# Heavy-chain and light-chain mutations at a helical, acid-bearing face of a RelE/ParE family toxin

One glutamate on a helix sets the character of this site: an acidic side chain beside greasy helical residues, met by several antibody residues at once. The target is a type II toxin-antitoxin system toxin of the RelE/ParE family, from Nitrospirota. In such systems, a partner antitoxin holds the toxin in check.

Target sequence: MERGDLAFHPKASEEYIEALGWYAQCGEHLGQGFEQEIDRSLRLIADSPERWPHHEPHHRRILVRRFPYVIVYFLQGAKVWIVAIAHGHRKPGYWRSRTVPI

Starting antibody Fv, heavy chain and light chain: VH: EVQLVESGGGLVQPGGSLRLSCVASGLTFSGNYMSWVRQAPGKGLEWVSAISPFTNITYYSDSVKGRFTISRDSSMNTLYLQMDSLRVEDTAVYFCARLPQGLFPRFLNRNAEDYYWGQGTLVTVSS VL: QSVVTQPPSVSAAPGQKVTISCSGGSFDFDSSFVSWYQQLPGTAPKLLIYDNNKRRSGIPDRFSGSKSGTSATLDITGLQTGDEADYYCGTWDSSSGVWVFGGGTKLTVL

Predicted starting complex, target first:
Amino acid sequence: MERGDLAFHPKASEEYIEALGWYAQCGEHLGQGFEQEIDRSLRLIADSPERWPHHEPHHRRILVRRFPYVIVYFLQGAKVWIVAIAHGHRKPGYWRSRTVPI
Amino acid sequence: EVQLVESGGGLVQPGGSLRLSCVASGLTFSGNYMSWVRQAPGKGLEWVSAISPFTNITYYSDSVKGRFTISRDSSMNTLYLQMDSLRVEDTAVYFCARLPQGLFPRFLNRNAEDYYWGQGTLVTVSS
Amino acid sequence: QSVVTQPPSVSAAPGQKVTISCSGGSFDFDSSFVSWYQQLPGTAPKLLIYDNNKRRSGIPDRFSGSKSGTSATLDITGLQTGDEADYYCGTWDSSSGVWVFGGGTKLTVL
Repeated sequence: MERGDLAFHPKASEEYIEALGWYAQCGEHLGQGFEQEIDRSLRLIADSPERWPHHEPHHRRILVRRFPYVIVYFLQGAKVWIVAIAHGHRKPGYWRSRTVPI
Repeated sequence: EVQLVESGGGLVQPGGSLRLSCVASGLTFSGNYMSWVRQAPGKGLEWVSAISPFTNITYYSDSVKGRFTISRDSSMNTLYLQMDSLRVEDTAVYFCARLPQGLFPRFLNRNAEDYYWGQGTLVTVSS
Repeated sequence: QSVVTQPPSVSAAPGQKVTISCSGGSFDFDSSFVSWYQQLPGTAPKLLIYDNNKRRSGIPDRFSGSKSGTSATLDITGLQTGDEADYYCGTWDSSSGVWVFGGGTKLTVL
């Protein structure tokens, strides 16, 4: 599959911005590190969207290095929907109700 | 019309300071990185610094780290570069630019083709 | 240090094709997104190509980009004398937190 066209569910965007803000308050290097590791993970997803393991029949996930986060996404045609930037302490599958435009 | 306009360049002695400004018009800059890029006379492009659109997170090239400070005033749609402890090798045209760095901000911001450069402002560091 | 390499110069006659290469060696270039810039003499750089192969609006289709493995290329077909410029590739190295430009390629149309 060619590099995917990424899109973000609004709730995933909120999760990322909140987490980024929290790490940035903890320290400049932690904010930088979190931003860089999420960006790295997104680039890996965009480069090879079908490479990463299924978490559910249609959803896939990638572990974020250094931070207790998982990026949850699914494929819709050529589009790659990021549905969660999920902290490991959240309930498994809490993002399942998140729907995207067709 | 979209414009990035730099100002604040000039002649300064080594060890001196300058503050560059970049004012944006015709564009909302929310949701994307902003960068400073410089070009010494007759040389290639050198990235200097970038600021994240969301927090106080900043990035610097090793050549300026500890001497330069990037900042942004969102209410004035203005980007700044505070340059301290200037050296002769900092002599260059300094451009304000929106570069396609960071995947998340690009997909939040619907203006995906808004990657513009200013015309540059000259900084000369000389005795 | 993150380094991206370009040939210092290329040349061809009007109407011909040139290829300008851009290769990375010190970071995860395979997953990077490359952009290409044209700088005409005495002007600011102008974005031609972003995301490896996407043309900016208003750029003629005789400019095209591609990326394979550790190398990216800018192809310019139907060369015109107005294409004489310096060409730069650029990318973000997310592991180091720096943007990197190639050293630039001077295109001469003879």

Residues are numbered sequentially along each chain. The structures are modelled, and each verdict on binding is a prediction drawn from a computed view of the interface, not a measurement.

The glutamate is target Glu35. In the starting design, heavy-chain Tyr33, Ser52 and Tyr59 all hydrogen-bond to it. Beside it, heavy-chain Phe54, Thr55 and Ile57 from CDR-H2 cover target Leu20, with Ile17 and Ala24 close by. CDR-H3 reaches a second greasy patch, where heavy-chain Phe104 and Phe107 meet target Phe8. The light chain contributes less, chiefly Phe33 against target Arg3. Each step below is compared with the parent, the best-ranked design so far.

## Step 1: heavy-chain Gly102 to Glu

Gly102 sits in CDR-H3 of the starting design, the first parent, and makes only marginal contact with target Asp39 and Arg43. The mutation puts an acidic side chain there.

The calculation disfavors it, and the parent is kept. Glu102 still grazes Asp39 but no longer reaches Arg43, and heavy-chain Phe54 loses its contact with Leu20. A likely reason is repulsion between two acidic side chains, Glu102 and Asp39.

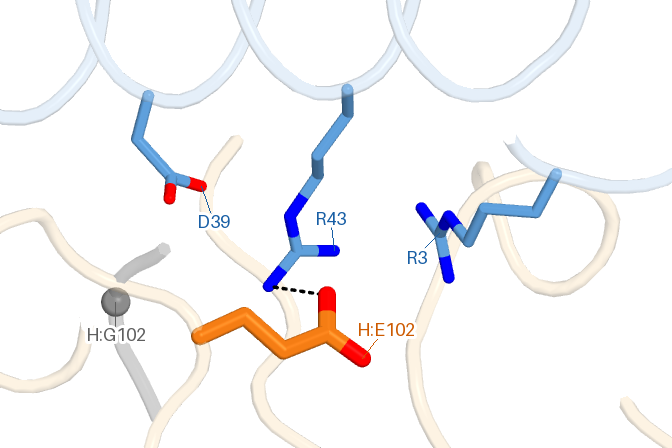
Heavy-chain Gly102 to Glu, with the old side chain in gray, the new one in orange and target residues Arg3, Asp39 and Arg43 in blue. Throughout, dashed lines are the polar contacts of just the one model drawn; the text follows the consensus of the predictions, so the two can differ.

## Step 2: heavy-chain Tyr59 to Asn

Tyr59, in CDR-H2, lies against target Gln32 and Gln36 and hydrogen-bonds to Glu35. Asn is also polar, but smaller and not aromatic.

This mutation is predicted to be severely damaging, so Tyr59 remains. The model does not place Asn59 reliably, so its contacts cannot be read. The loss probably reflects the missing aromatic surface, which a short amide cannot replace.

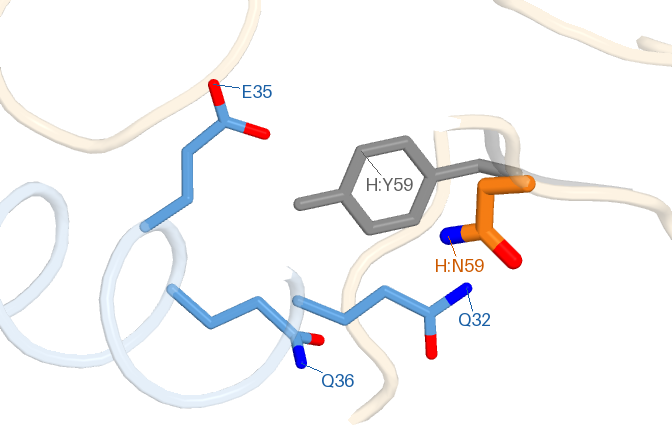
Heavy-chain Tyr59 to Asn, with the variant laid onto the earlier design's pose, near target residues Gln32, Glu35 and Gln36.

## Step 3: heavy-chain Phe107 to Tyr

Phe107, in CDR-H3, covers target Leu6 and Phe8. Tyr keeps the ring and adds a hydroxyl.

The mutation is predicted to be tolerated, with no real change in rank, and the parent carries on without it. Tyr107 meets the same two residues. The shared aromatic ring probably explains the similar result.

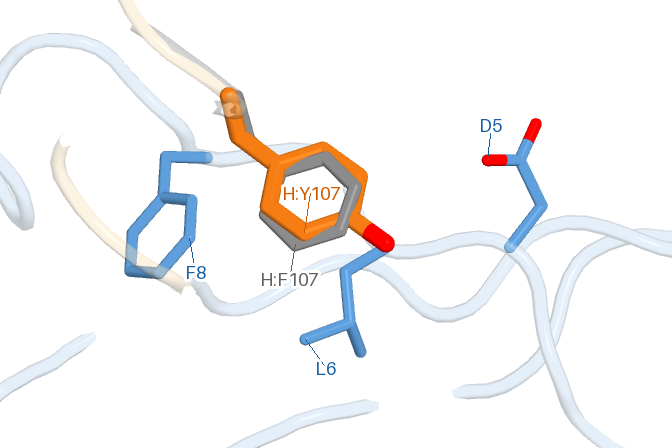
Heavy-chain Phe107 to Tyr, beside target residues Asp5, Leu6 and Phe8.

## Step 4: heavy-chain Ile57 to Val and Phe104 to Pro

Two mutations arrive together. Ile57, in CDR-H2, touches target Leu20, Ala24, Gly31 and Gln32. Phe104, in CDR-H3, fills the space among Phe8, Ser13, Tyr16 and Ile17.

The pair ranks far worse than the parent, and neither mutation is carried forward. Val57 loses Ala24, while Pro104 meets Phe8, Tyr16 and Leu42 but gives up Ser13 and Ile17. Heavy-chain Phe54 also loses Leu20. Both replacements offer less nonpolar surface, a plausible cause, but this step cannot divide the blame between them.

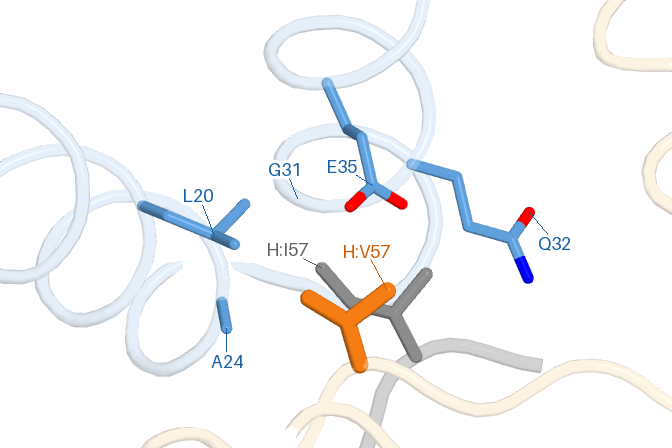
Heavy-chain Ile57 to Val, one of the step's two mutations, near target residues Leu20, Ala24, Gly31, Gln32 and Glu35.

## Step 5: light-chain Ser96 to Gln

Ser96, in CDR-L3, only grazes target Gln36. Gln is longer and still uncharged.

The calculation sees essentially no difference, and the parent keeps Ser96. Gln96 settles into no lasting contact with the target. Since the serine had little contact to lose, a neutral result is unsurprising.

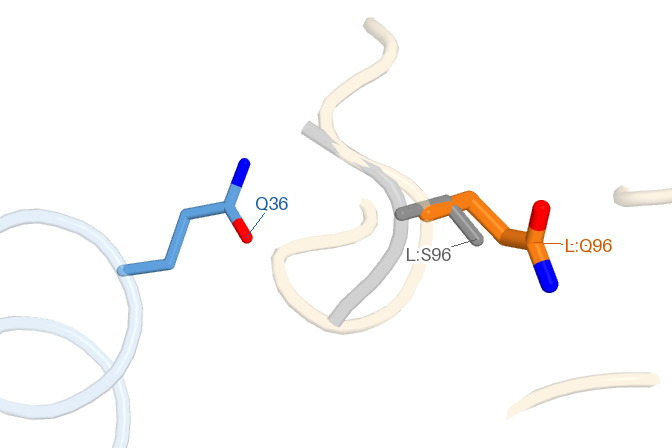
Light-chain Ser96 to Gln, near target residue Gln36.

## Step 6: heavy-chain Phe104 to Leu

Position 104 returns, this time alone. In the parent, Phe104 touches target Phe8, Ser13, Tyr16 and Ile17.

Leu is predicted to be tolerated: the design ranks level with the parent, which is retained. Leu104 meets Phe8, Tyr16 and Leu42, the same three residues Pro104 reaches in step 4, so this contact list does not explain that step's large loss. Leu probably holds its own because it remains a sizeable nonpolar side chain.

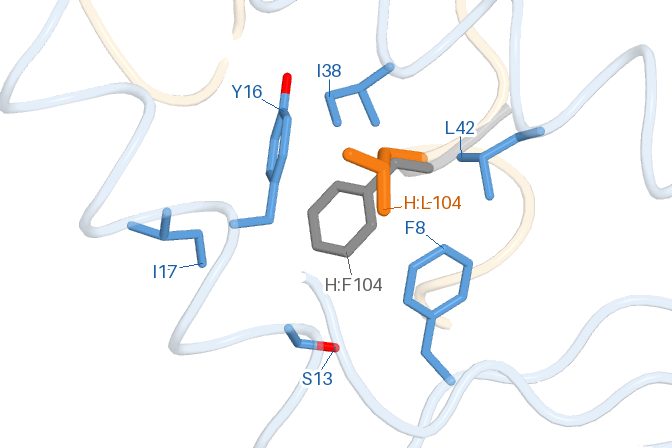
Heavy-chain Phe104 to Leu, among target residues Phe8, Ser13, Tyr16, Ile17, Ile38 and Leu42.

## Step 7: heavy-chain Tyr33 to Arg and Thr58 to Ser

Tyr33, in CDR-H1, lies against Glu35 and hydrogen-bonds to it. Thr58, in CDR-H2, offers a backbone hydrogen bond to target Gln32.

Together these mutations are expected to reduce affinity, and both are set aside. Arg33 does form a salt bridge with Glu35, and Ser58 adds hydrogen bonds to Glu28. Elsewhere, heavy-chain Leu103 loses its backbone hydrogen bond to Asp39, and Phe54 loses Leu20. One possible reason is that the new charge pairing does not repay the lost aromatic contact, though the two mutations are not separated.

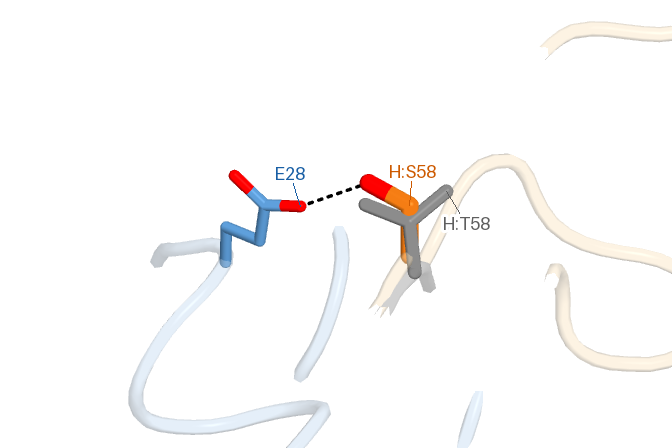
Heavy-chain Thr58 to Ser, one of the step's two mutations, near target residue Glu28.

## Step 8: light-chain Trp92 to Asn

Trp92, in CDR-L3, is large and aromatic, yet it has only slight contact with target Asp39 and Arg43. Asn is much smaller and polar.

The design ranks about the same as the parent, which keeps its tryptophan. Asn92 has the same slight contact with both residues, and the backbone of light-chain Ser96 gains a hydrogen bond to Gln36. The tryptophan's bulk appears to be little used here.

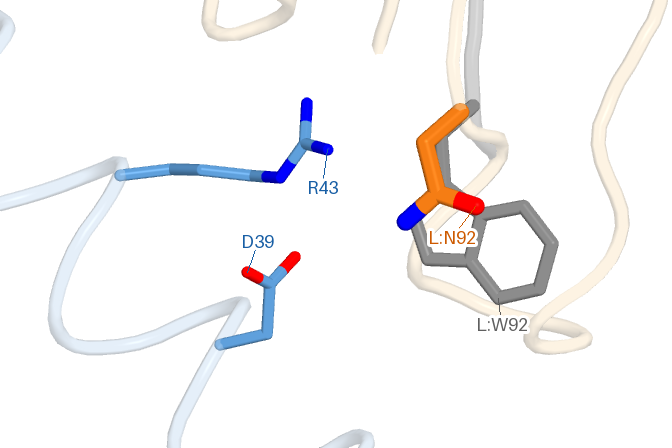
Light-chain Trp92 to Asn, near target residues Asp39 and Arg43.

## Step 9: heavy-chain Phe54 to Leu

Phe54, in CDR-H2, touches target Ile17 and Leu20. Leu is nonpolar too, but smaller and without a ring.

The calculation favors this mutation, and Leu54 enters the parent. The listed contacts do not explain why: Leu54 keeps Ile17 but loses Leu20. They show only that a nonpolar side chain still faces the greasy part of the helix.

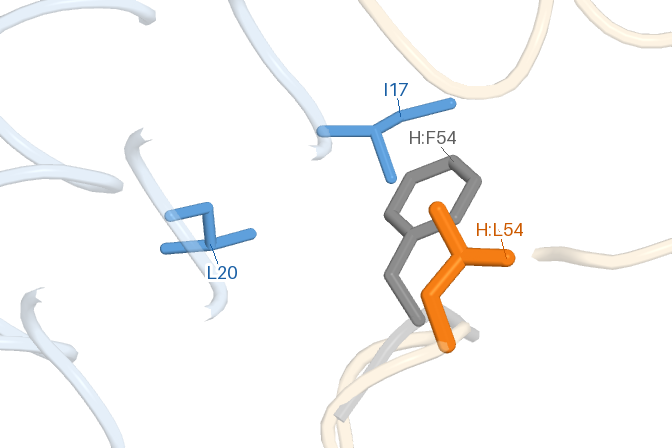
Heavy-chain Phe54 to Leu, near target residues Ile17 and Leu20.

## Step 10: heavy-chain Phe107 to Ile

With Leu54 in place, Phe107 touches target Leu6, Ala7 and Phe8. Ile removes the ring but stays nonpolar.

The mutation is predicted to be advantageous, and Ile107 joins Leu54 in the parent. The whole pose shifts. Ile107 now meets Phe8, Tyr16 and Leu42, and its backbone hydrogen-bonds to Ser13. Heavy-chain Leu108 reaches Ile17, and the Asn109 side chain hydrogen-bonds to the backbone of Phe8, while Ile57 and Tyr59 lose some contact. The gain may come from this resettling of CDR-H3 around a compact nonpolar residue.

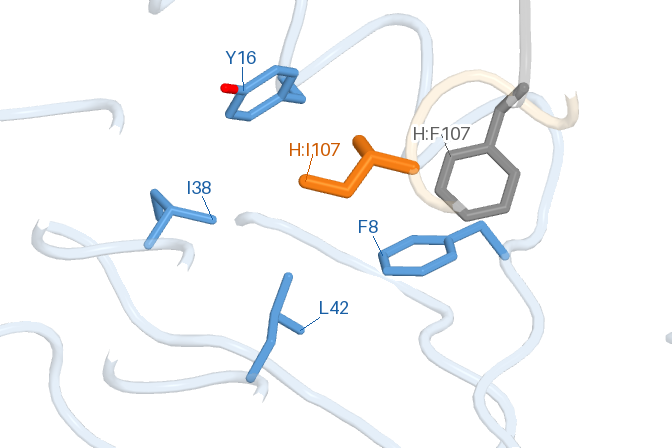
Heavy-chain Phe107 to Ile, with the old binder laid onto the new pose, near target residues Phe8, Tyr16, Ile38 and Leu42.

## Step 11: heavy-chain Leu103 to Arg and light-chain Ser31 to Arg

Leu103, in CDR-H3, covers target Leu6 and Leu42 and makes a backbone hydrogen bond to Asp39. Light-chain Ser31, in CDR-L1, touches Arg43, hydrogen-bonds to it, and makes a backbone hydrogen bond to Arg3.

The pair ranks far worse, and the parent continues with Leu103 and Ser31. Heavy-chain Arg103 retains only a glancing contact with Asp39. Light-chain Arg31 forms a salt bridge with Asp47 but sits near the like charge of Arg43. Losing a nonpolar side chain and crowding positive charges could both contribute; their shares are unknown.

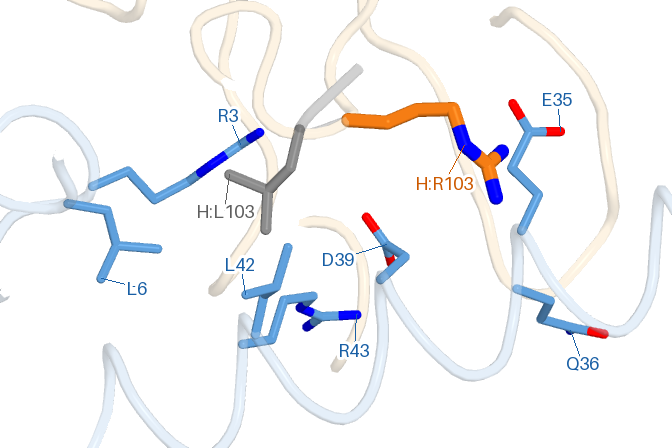
Heavy-chain Leu103 to Arg, one of the step's two mutations, near target residues Arg3, Leu6, Glu35, Gln36, Asp39, Leu42 and Arg43.

## Step 12: heavy-chain Tyr59 to Lys

Tyr59 now lies against target Gln32 and hydrogen-bonds to Glu35. Lys brings a positive charge close to that acid.

The mutation is predicted to be strongly damaging, and the parent retains Tyr59. Lys59 only brushes Gln32 and has no listed contact with Glu35. As with Asn in step 2, the aromatic ring is gone, and here a positive charge does not make up for it.

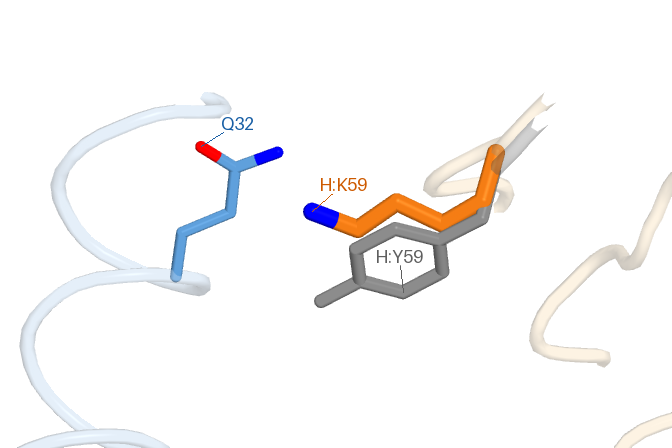
Heavy-chain Tyr59 to Lys, with the old binder laid onto the new pose, near target residue Gln32.

## Step 13: light-chain Ser94 to Ala and Ser96 to Lys

Both positions lie in CDR-L3. Ser94 hydrogen-bonds to target Asp39 and Arg43, touches Asp39, and makes a backbone hydrogen bond to Gln36. Ser96 only skims Gln36.

As a pair, the mutations are predicted to be tolerated, with no clear shift in rank; the parent keeps both serines. Ala94 loses the hydrogen bonds to Asp39 and Arg43 but keeps the backbone bond to Gln36 and the contact with Asp39. Lys96 still just skims Gln36. The retained contacts may be enough to hold the result level.

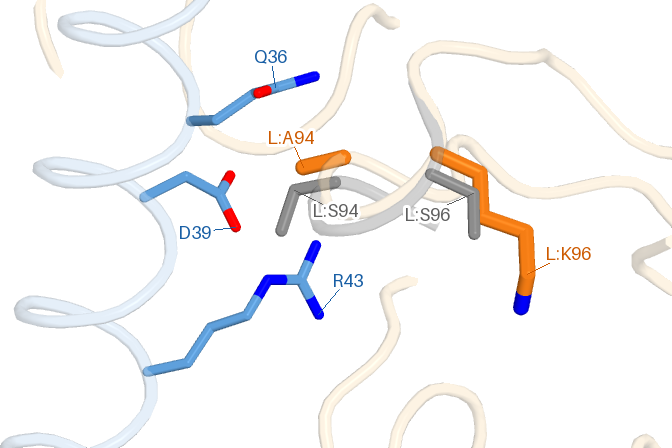
Light-chain Ser94 to Ala and Ser96 to Lys, near target residues Gln36, Asp39 and Arg43.

## Step 14: heavy-chain Ile57 to Thr

Ile57 lies against target Leu20, Ala24 and Gly31. Thr is smaller and carries a hydroxyl.

This mutation ranks worse, and Ile57 stays. Thr57 makes only light contact with Leu20, Ala24, Gly31 and Glu35. The backbone hydrogen bonds from heavy-chain Thr58 to Glu28 and from Leu103 to Asp39 also disappear. A smaller, more polar side chain probably suits this greasy stretch less well.

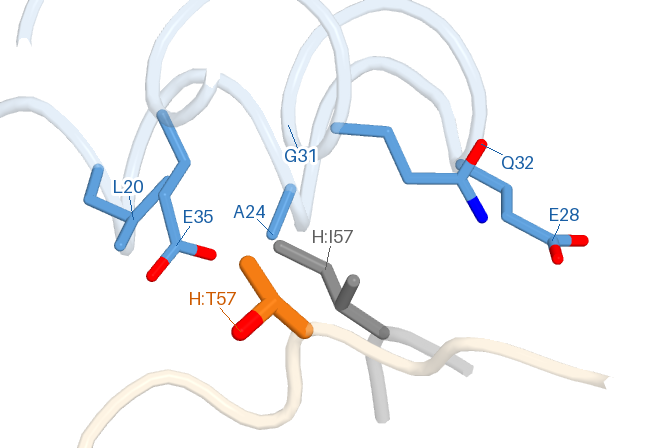
Heavy-chain Ile57 to Thr, near target residues Leu20, Ala24, Glu28, Gly31, Gln32 and Glu35.

## Step 15: heavy-chain Thr55 to Tyr and Gly102 to Met

Thr55, in CDR-H2, touches target Leu20 and Ala24. Gly102, in CDR-H3, has slight contact with Asp39. The mutations replace two small residues with larger ones.

Together they are expected to enhance affinity, and both enter the parent. Tyr55 spans Ile17, Leu20, Gly21 and Ala24, and its side chain hydrogen-bonds to the backbone of Ile17. Met102 now touches Glu35, Gln36 and Asp39. The added contact surface is a reasonable explanation, but neither mutation can claim the gain alone.

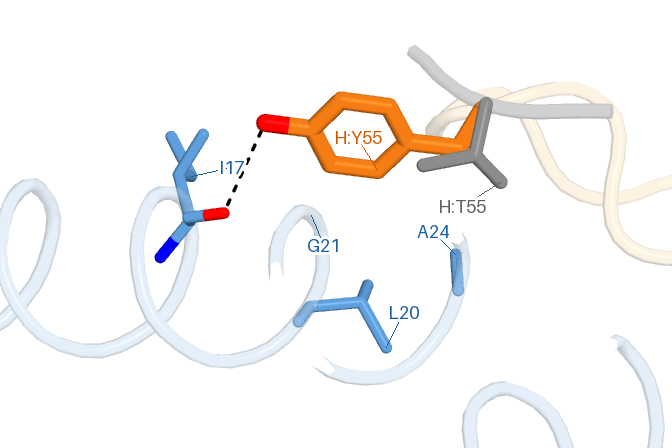
Heavy-chain Thr55 to Tyr, one of the step's two mutations, near target residues Ile17, Leu20, Gly21 and Ala24.

## The best-ranked design

The best design overall carries four heavy-chain mutations: Phe54 to Leu, Thr55 to Tyr, Gly102 to Met and Phe107 to Ile. It ranks far better than the starting design, though whether it binds in reality is unknown.

Best design, heavy chain and light chain: VH: EVQLVESGGGLVQPGGSLRLSCVASGLTFSGNYMSWVRQAPGKGLEWVSAISPLYNITYYSDSVKGRFTISRDSSMNTLYLQMDSLRVEDTAVYFCARLPQMLFPRILNRNAEDYYWGQGTLVTVSS VL: QSVVTQPPSVSAAPGQKVTISCSGGSFDFDSSFVSWYQQLPGTAPKLLIYDNNKRRSGIPDRFSGSKSGTSATLDITGLQTGDEADYYCGTWDSSSGVWVFGGGTKLTVL

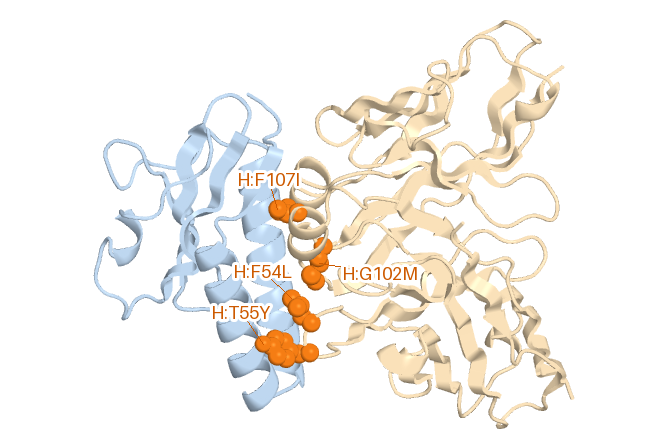
The whole complex, with the target in pale blue, the binder in pale orange and the side chains that differ from the start shown as orange spheres.

## What this target wants from a binder

The predictions favor a heavy chain that combines nonpolar cover with polar contacts to Glu35. Tyr59 is the clearest requirement: Asn and Lys each rank far worse, so an aromatic residue that can also hydrogen-bond suits this position. Tyr33 also serves Glu35, but the evidence for keeping it is weaker, because Arg appears only alongside a change at Thr58.

Along Ile17, Leu20 and Ala24, the predictions favor nonpolar or aromatic side chains. Leu is preferred to Phe at position 54, and Ile to Thr at 57. Tyr at 55 looks promising, though its gain is shared with Met102. At 102, an acid beside Asp39 is best avoided.

Around Phe8, Tyr16 and Leu42, CDR-H3 needs nonpolar surface. Position 107 accepts Phe or Tyr and ranks better with Ile, while 104 accepts Phe or Leu. Pro at 104 is doubtful, since it was modelled only with Val57. Leu103 is worth keeping, with the caution that Arg there came paired with a light-chain change.

The light chain appears more forgiving in CDR-L3, where changes at 92, 94 and 96 leave the ranking about level. Near Arg3, Arg40 and Arg43, extra positive charge calls for care. In the best design, light-chain Asp28 instead forms a salt bridge with Arg40, a better match in charge.